# Nanobody design against a PqqD family protein

The site on this PqqD family protein from Alphaproteobacteria poses a problem of mixed chemistry. It is made largely of strands, where hydrophobic side chains lie alongside polar backbone groups and acidic residues. A binder has to cover the greasy parts without leaving polar groups cut off from water and unpaired.

Target sequence: MALSRISEVVRRPHPLEAAVGDTQVLLDAEQGLYFGLNAVAAGIWRRLEQPLRVDDLCRMLGAEYAAAPARIEEDVLAFLTRLEAQNLIEIRA

Starting nanobody: EVQLVESGGGVVQPGGSLRLSCAASGSTSGFIVMAWYRQAPGKQRELVALIINDGKTYSADSVKGRFTISRVNAKDTVYLQMNSLRPEDTALYYCYMLLLVDDPPYNYWGQGTLVTVSS

A model of the two together, with the target as the first chain:
Amino acid sequence: MALSRISEVVRRPHPLEAAVGDTQVLLDAEQGLYFGLNAVAAGIWRRLEQPLRVDDLCRMLGAEYAAAPARIEEDVLAFLTRLEAQNLIEIRA
Amino acid sequence: EVQLVESGGGVVQPGGSLRLSCAASGSTSGFIVMAWYRQAPGKQRELVALIINDGKTYSADSVKGRFTISRVNAKDTVYLQMNSLRPEDTALYYCYMLLLVDDPPYNYWGQGTLVTVSS
């Protein structure tokens, strides 16, 4: 099922987290895989501790960043799609 | 450039203990994780234990409760305390470091230290 602005997403519990300054690395210890997150991505990851709709996430980010709403939505959807492909998040809706 | 030097391997009887050391030299600013991997003859290399730069640790299920990874603060030295050793623990044990300086991160491997568990 494709991610959309009305999807509800939540992070899966298995990845370990390591912080390096404002960035973060996610570690799938069972698979031995490491995923780097820049400061913005790390902020998104932290917000996904609880289930969150994509459009609500975009709204929160729009309040923090001076970027066009359509650009925020495109970047968020692309990022969440990568996390889903790596089995790091779950889509509930 | 980082170099990893392992030590502490050897021959031990089943039920015995060993302590492996891994010292990192060079520039380790941006260190994310240090880990121990092992490779037994004819098998794939597998993660044994890791420690994150905040001190959190993980151990593989096969060694959980028997092996403990630790790190000495102010040093880039990591230890693997191996207790209740079994013949299936016989392997070449590699130190590993994941270092984020640039994207993508750098992977550093030691040359390995041999652990043999036999009667």

All structures and binding outcomes here are in silico predictions, not measurements. Numbering runs sequentially along each chain, with no antibody scheme. Residues belong to the nanobody unless marked as the target's.

Step 1. Tyrosine in place of Leu100, phenylalanine in place of Pro105 and glutamate in place of Asn107 are together predicted to benefit binding. The starting nanobody has no reliable placement, whereas this CDR3 settles on the strands. Tyr100 meets target Thr23, Phe105 covers target Val25, Tyr34 and Gly36, and Glu107 rests against target Tyr34. The rings plausibly supply broad packing surfaces, though no mutation is isolated. All three carry forward.

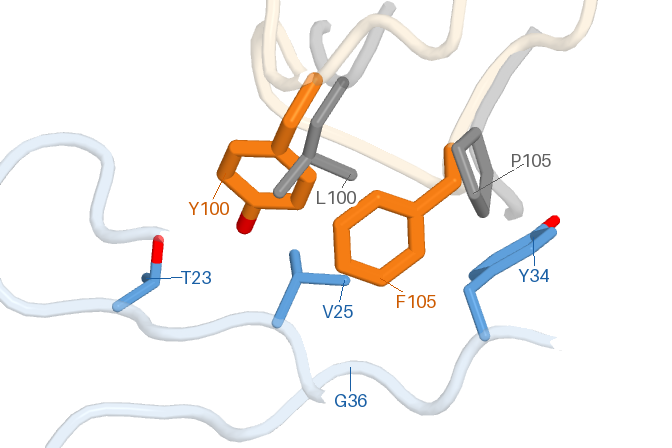
Phenylalanine in place of Pro105 and tyrosine in place of Leu100 (old side chains gray, new orange), with target Thr23, Val25, Tyr34 and Gly36 (blue). Dashes in these pictures mark polar contacts in a single prediction; the text follows the consensus of the predictions, so the two can differ.

Step 2. I'd call alanine in place of Val33, with asparagine in place of Asp54, a predicted winner. In CDR2, Asn54 hydrogen-bonds to the backbone of target Glu17, where aspartate has no lasting contact. A neutral amide may suit that acidic neighborhood better. CDR1 position 33 still only grazes target Leu27. Ile32 gains packing on target Leu27, while Leu50 and Tyr58 leave target Leu16 and Ile52 leaves target Ala18. Both mutations stay.

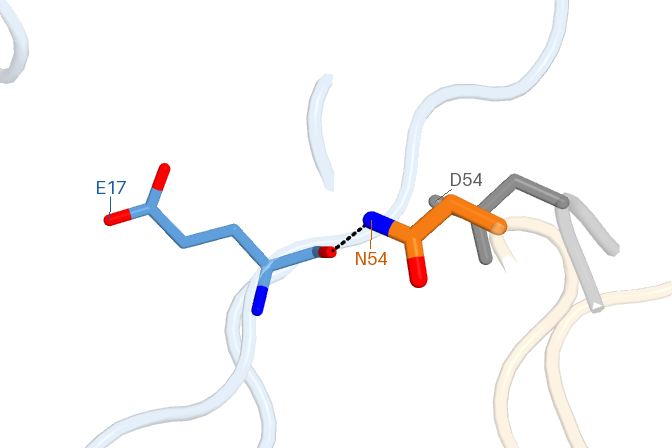
Asparagine in place of Asp54, beside target Glu17.

Step 3. With aspartate in place of Asn54, leucine in place of Tyr100 and arginine in place of Glu107, the predicted interface is worse than that of the best design so far. Leu100 and Arg107 preserve their predecessors' packing, but the hydrogen bonds to target Glu17 and Tyr34 vanish. That loss may outweigh the packing Ile52 and Tyr58 regain. Nothing is kept.

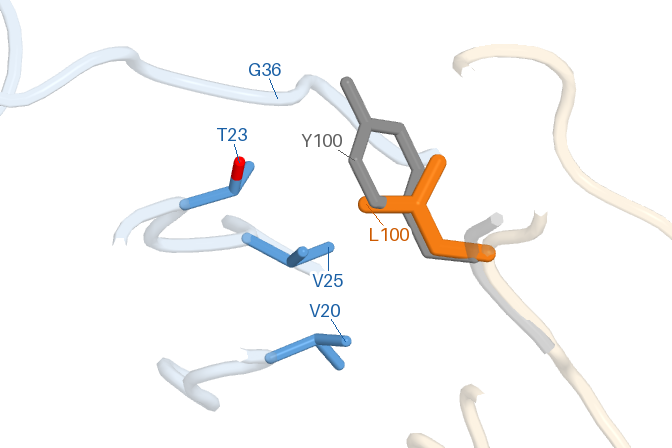
Leucine in place of Tyr100, with target Val20, Thr23, Val25 and Gly36.

Step 4. Predicted change in binding for tryptophan in place of Tyr100: essentially none. The larger ring keeps target Thr23 and reaches target Val25, Gly36 and Leu37, but Glu107 stops packing on target Tyr34. Gain and loss may cancel. Tyrosine stays.

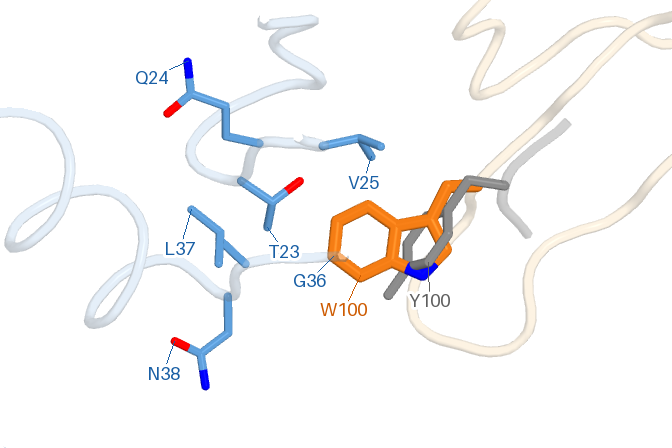
Tryptophan in place of Tyr100, with target Thr23, Val25, Gly36 and Leu37.

Step 5. Leucine in place of Ile32, with lysine in place of Tyr58, is computed to be detrimental to binding. Leu32 keeps target Val20 and Val25 but loses target Leu27, perhaps because its branch sits farther from the backbone. In CDR2, Lys58 retains packing on target Ala29 and Glu30 and forms a salt bridge with the latter. Neither this nor a new contact between Tyr100 and target Val20 rescues the pair.

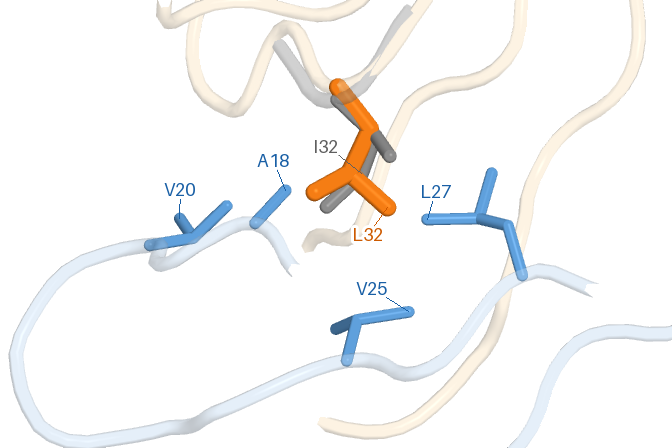
Leucine in place of Ile32, with target Val20, Val25 and Leu27.

Step 6. I'd call isoleucine in place of both Asn53 and Phe105 a heavy loser for predicted binding. The nanobody can no longer be placed reliably. Beforehand, Asn53 hydrogen-bonds to the backbone of target Ala19, and Phe105 spans target Val25, Tyr34, Phe35 and Gly36. Isoleucine offers neither an amide nor a flat ring, so either mutation could be responsible. Both are dropped.

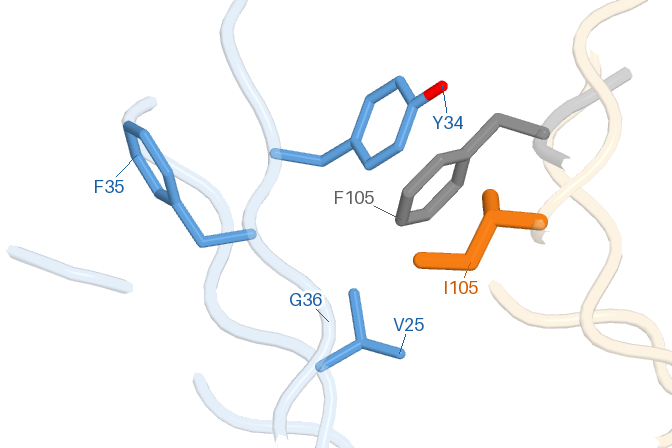
Isoleucine in place of Phe105, with target Val25, Tyr34, Phe35 and Gly36.

Step 7. With tyrosine in place of Ile32 and phenylalanine in place of both Asn54 and Tyr100, the modelled interface is far worse than that of the best design so far. No dependable arrangement emerges. Tyr32 may crowd target Val20, Val25 and Leu27, where isoleucine fits, and Phe54 lacks the amide for bonding to target Glu17. Position 100 also loses its hydroxyl. The set is discarded.

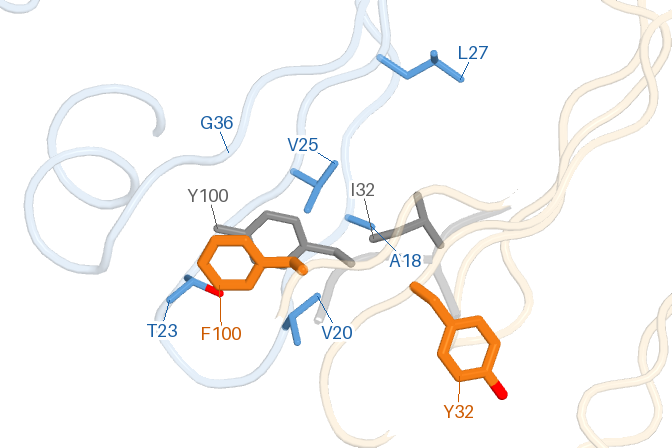
Phenylalanine in place of Tyr100 and tyrosine in place of Ile32, with target Val20, Thr23, Val25 and Leu27.

Step 8. Expected change in binding for tyrosine in place of Ile52: a large decrease. This CDR2 isoleucine nestles against target Leu16 and Leu27, and the single mutation leaves the whole complex uncertain. The space is probably too tight for a long, polar-tipped ring. Isoleucine stays.

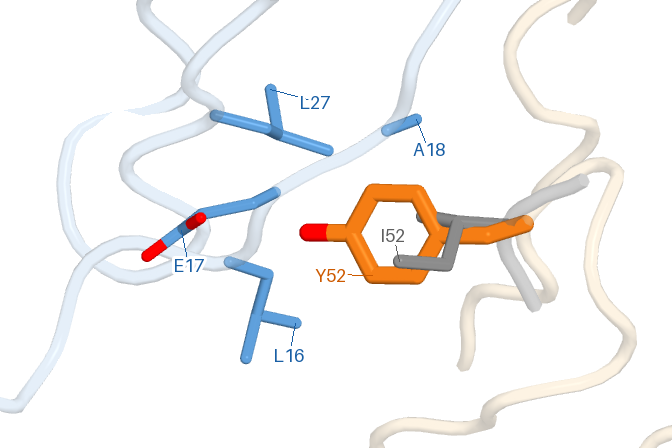
Tyrosine in place of Ile52, with target Leu16, Glu17, Ala18 and Leu27.

Step 9. Leucine in place of Phe105 is predicted to harm binding. It holds target Val25 and Tyr34 but misses target Phe35 and Gly36. Farther off, Ile32 and Ile52 lose target Leu27, and Asn54 loses its hydrogen bond. Hydrophobicity alone seems insufficient: a flat ring can lie over glycine's exposed backbone and may help seat the other loops. Phenylalanine stays.

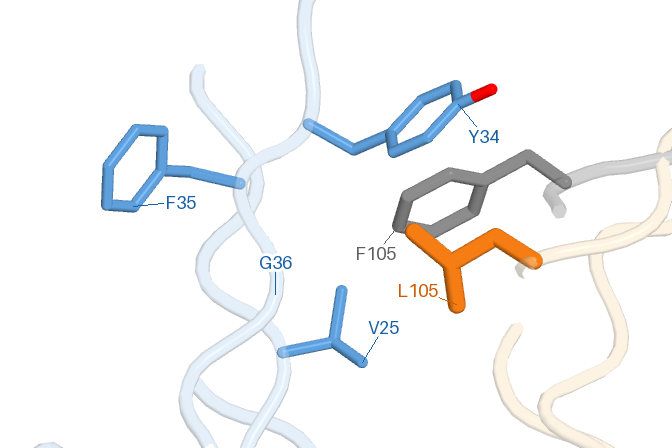
Leucine in place of Phe105, with target Val25, Tyr34, Phe35 and Gly36.

Step 10. I'd call phenylalanine in place of Tyr100, with histidine in place of Phe105, a predicted loser. Position 100 shifts from target Thr23 to target Val20, and the smaller, more polar His105 retains only target Tyr34. Ile32 sheds some packing and Glu107 its hydrogen bond. The shrunken footprint at 105 echoes step 9, although Phe100 may share the blame. Neither is kept.

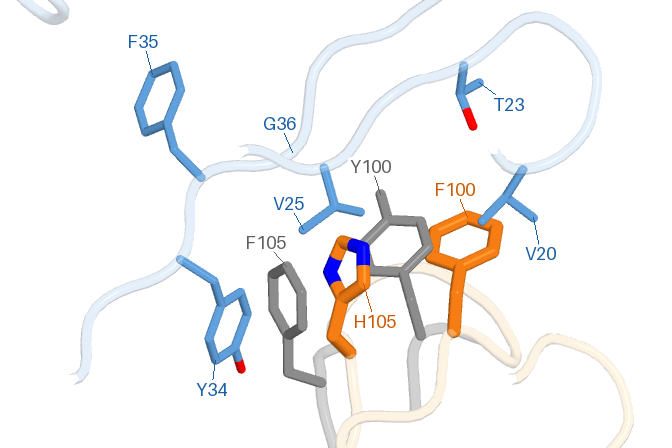
Histidine in place of Phe105 and phenylalanine in place of Tyr100, with target Val20, Thr23 and Tyr34.

Step 11. Glycine in place of Leu98, with alanine in place of Tyr100, is computed to be highly detrimental to binding. The nanobody has no convincing position. These CDR3 truncations remove side chains that lean on target Tyr34 and Thr23, and glycine may also loosen the loop. Both are rejected.

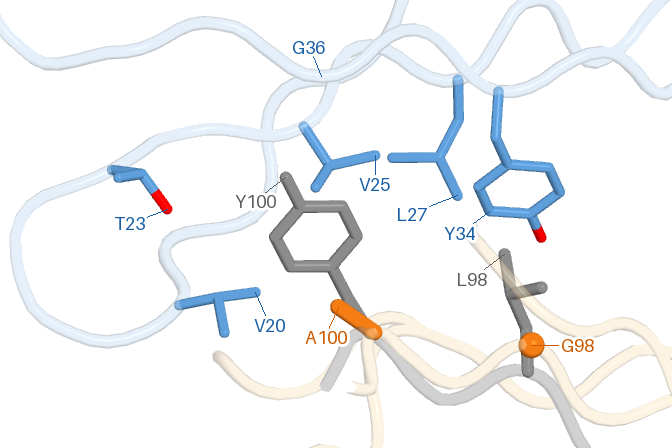
Alanine in place of Tyr100 and glycine in place of Leu98, with target Thr23, Val25 and Tyr34.

Step 12. Predicted change in binding for valine in place of Ile32: an increase. Valine gives up target Val20 but keeps target Val25 and Leu27. Asn53 now packs against target Ala18, and Tyr100 trades target Thr23 for target Gly36. Removing one carbon while keeping the beta branch may let neighboring loops settle more closely. Val32 carries forward.

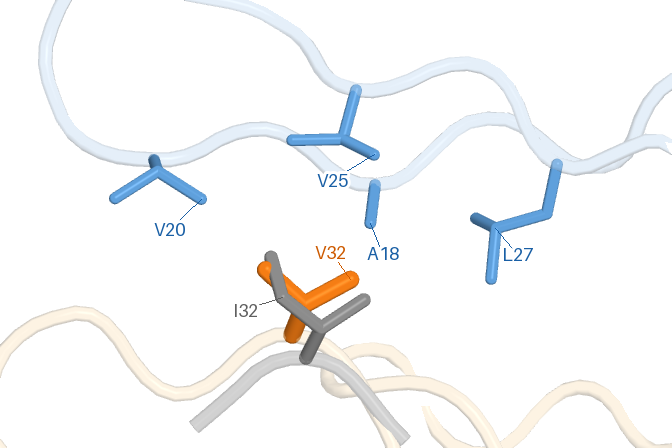
Valine in place of Ile32, with target Ala18, Val20, Val25 and Leu27.

Step 13. Isoleucine in place of Val32, with histidine in place of Ile52, is expected to damage binding severely. No trustworthy complex remains. Ile32 merely restores the design from step 2, which docks, so the collapse points to His52. Its polar ring probably fits poorly among target Leu16, Ala18 and Leu27. Neither mutation stays.

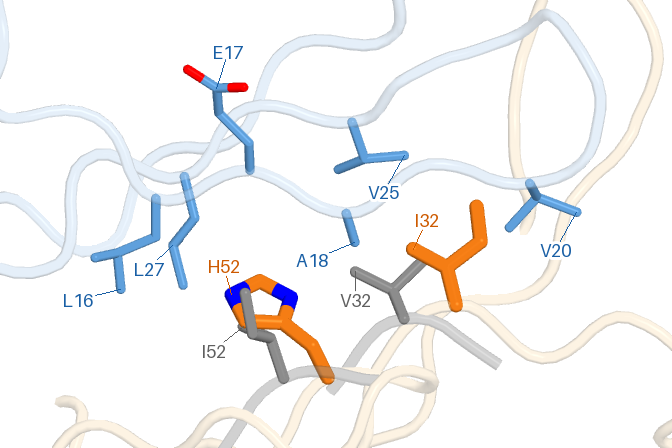
Histidine in place of Ile52 and isoleucine in place of Val32, with target Leu16, Ala18, Val25 and Leu27.

Step 14. I'd call threonine in place of Tyr96, with leucine in place of Tyr100, a loser for modelled binding. CDR3 position 96 loses its faint contact with target Tyr34. Leu100 lies on target Val20 and Thr23 instead of target Val25 and Gly36, and Asn53 leaves target Ala18. Undoing the rearrangement of step 12 may explain the decline. Both tyrosines remain.

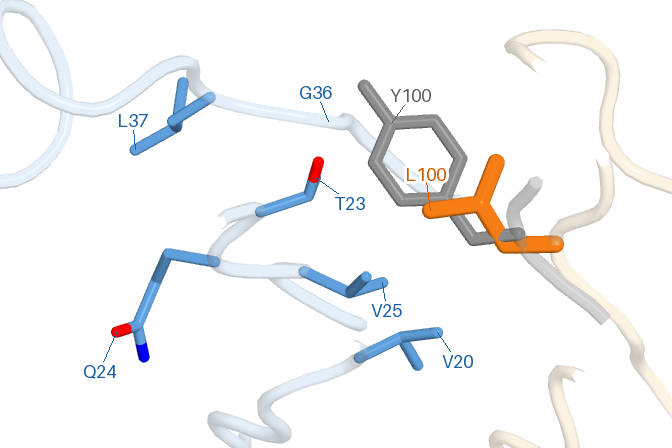
Leucine in place of Tyr100, with target Val20, Thr23, Val25 and Gly36.

Step 15. With glycine in place of Asp103 and glutamate in place of Pro104, the predicted interface is better than that of the best design so far. Neither CDR3 position touches the target consistently, before or after, so contacts do not explain the gain. Added backbone freedom beside Phe105 is one possibility. Both carry forward.

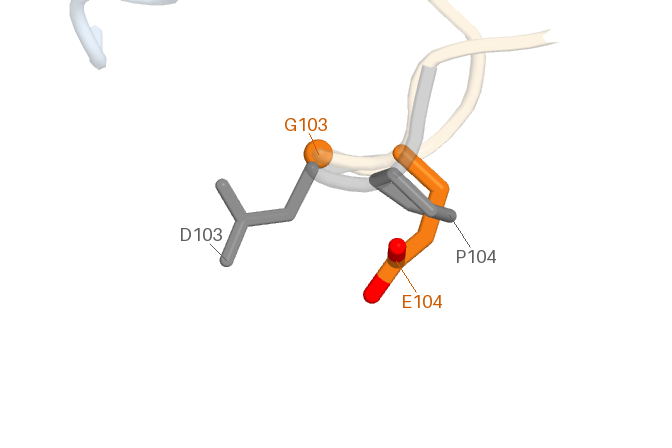
Glycine in place of Asp103 and glutamate in place of Pro104, with no target residue near enough to draw.

Step 16. Computed change in binding for leucine in place of Ile52 and glycine in place of Asn53: a decrease. Leu52 only skims target Leu16, Glu17, Ala18 and Leu27. Gly53 forfeits both the packing on target Ala18 and the backbone hydrogen bond to target Ala19. CDR2 apparently loosens, although Tyr58 picks up target Leu16. The pair is dropped.

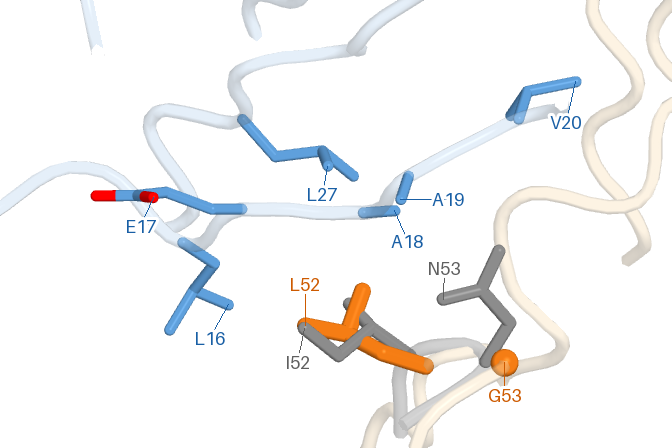
Leucine in place of Ile52 and glycine in place of Asn53, with target Leu16, Ala18, Ala19 and Leu27.

Step 17. Serine in place of Gly30, with valine in place of Ala33, is predicted to weaken binding. Position 30 still brushes target Val20, position 33 loses its light touch on target Leu27, and Asn53 slips off target Ala18. Extra bulk may distort CDR1, but these small shifts explain little. Neither is retained.

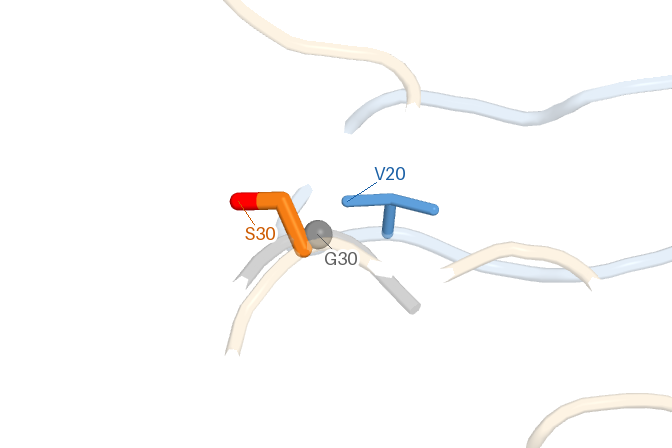
Serine in place of Gly30, beside target Val20.

Step 18. I'd call phenylalanine in place of Tyr96, isoleucine in place of Leu98 and histidine in place of Phe105 a predicted loser by a wide margin. Ile98 still meets target Tyr34, which position 96 no longer grazes. His105 keeps target Tyr34 and Phe35 but abandons target Val25 and Gly36. Poorer coverage there is a plausible cause, though not an isolated one. All are discarded.

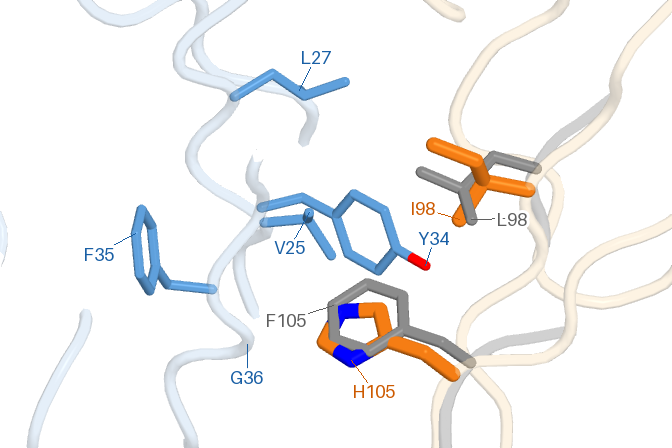
Histidine in place of Phe105 and isoleucine in place of Leu98, with target Val25, Tyr34, Phe35 and Gly36.

Step 19. With phenylalanine in place of Ser29, aspartate in place of Asn54 and leucine in place of Tyr100, the modelled interface is worse than that of the best design so far. CDR1 position 29 stays unengaged, and position 54 still just reaches target Glu17. Leu100 again swaps target Val25 and Gly36 for target Val20 and Thr23, while Asn53 loses target Ala18 and Phe105 loses target Phe35. The repeated shift makes leucine a suspect. Nothing carries forward.

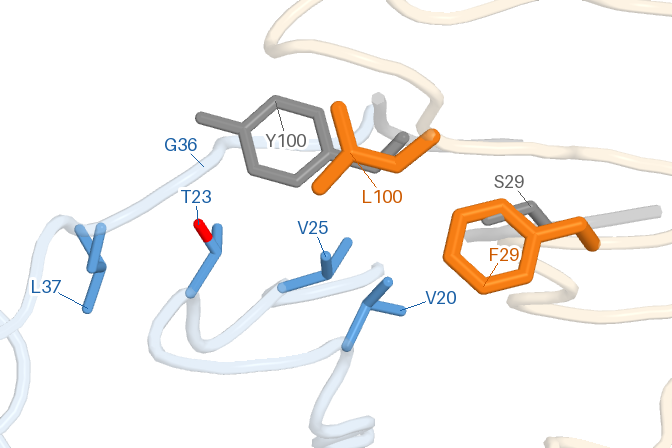
Leucine in place of Tyr100 and phenylalanine in place of Ser29, with target Val20, Thr23, Val25 and Gly36.

The best design overall emerges from step 15 and includes the mutations of steps 1, 2 and 12. Its interface is confidently modelled, and its predicted binding is far better than the starting nanobody's.

Final sequence: EVQLVESGGGVVQPGGSLRLSCAASGSTSGFVAMAWYRQAPGKQRELVALIINNGKTYSADSVKGRFTISRVNAKDTVYLQMNSLRPEDTALYYCYMLLYVDGEFYEYWGQGTLVTVSS

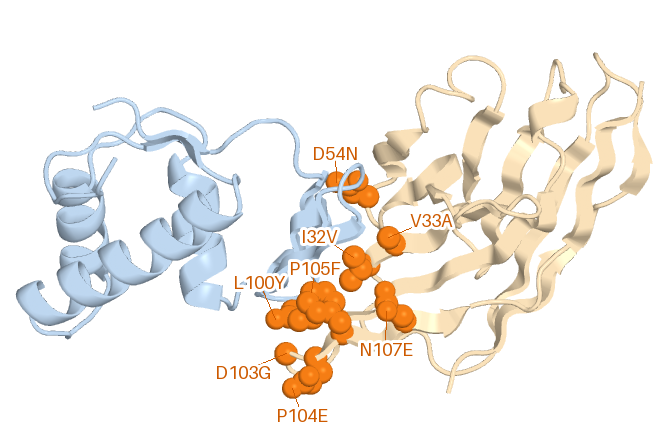
The final complex, with the target pale blue, the nanobody pale orange and side chains that differ from the start as orange spheres.

The predictions favor aromatic cover from CDR3. Phe105 spans target Val25, Tyr34, Phe35 and Gly36, and Tyr100 joins it over target Val25 and Gly36, with tryptophan comparable at 100 in an earlier background. Target Tyr34 receives aliphatic packing from Leu98 and a hydrogen bond from Glu107. Gly103 and Glu104 help as a pair without steady contact.

Around target Leu27, the predictions favor compact, beta-branched hydrophobic residues, Val32 and Ile52, supported by Leu50. Asn53 supplies a polar partner for the backbone of target Ala19. Leu47 and Tyr58 meet the target loop at Ala29, while framework Asp61 sits near target Glu30, a possible repulsion left untested.

The clearest things to avoid are tyrosine or histidine at 52 and leucine at 105. Other replacements for Phe105, loss of Asn53, leucine or tyrosine at 32, and leucine, alanine or phenylalanine at 100 also accompany poorer predicted binding, but only in combinations, so their individual costs remain uncertain.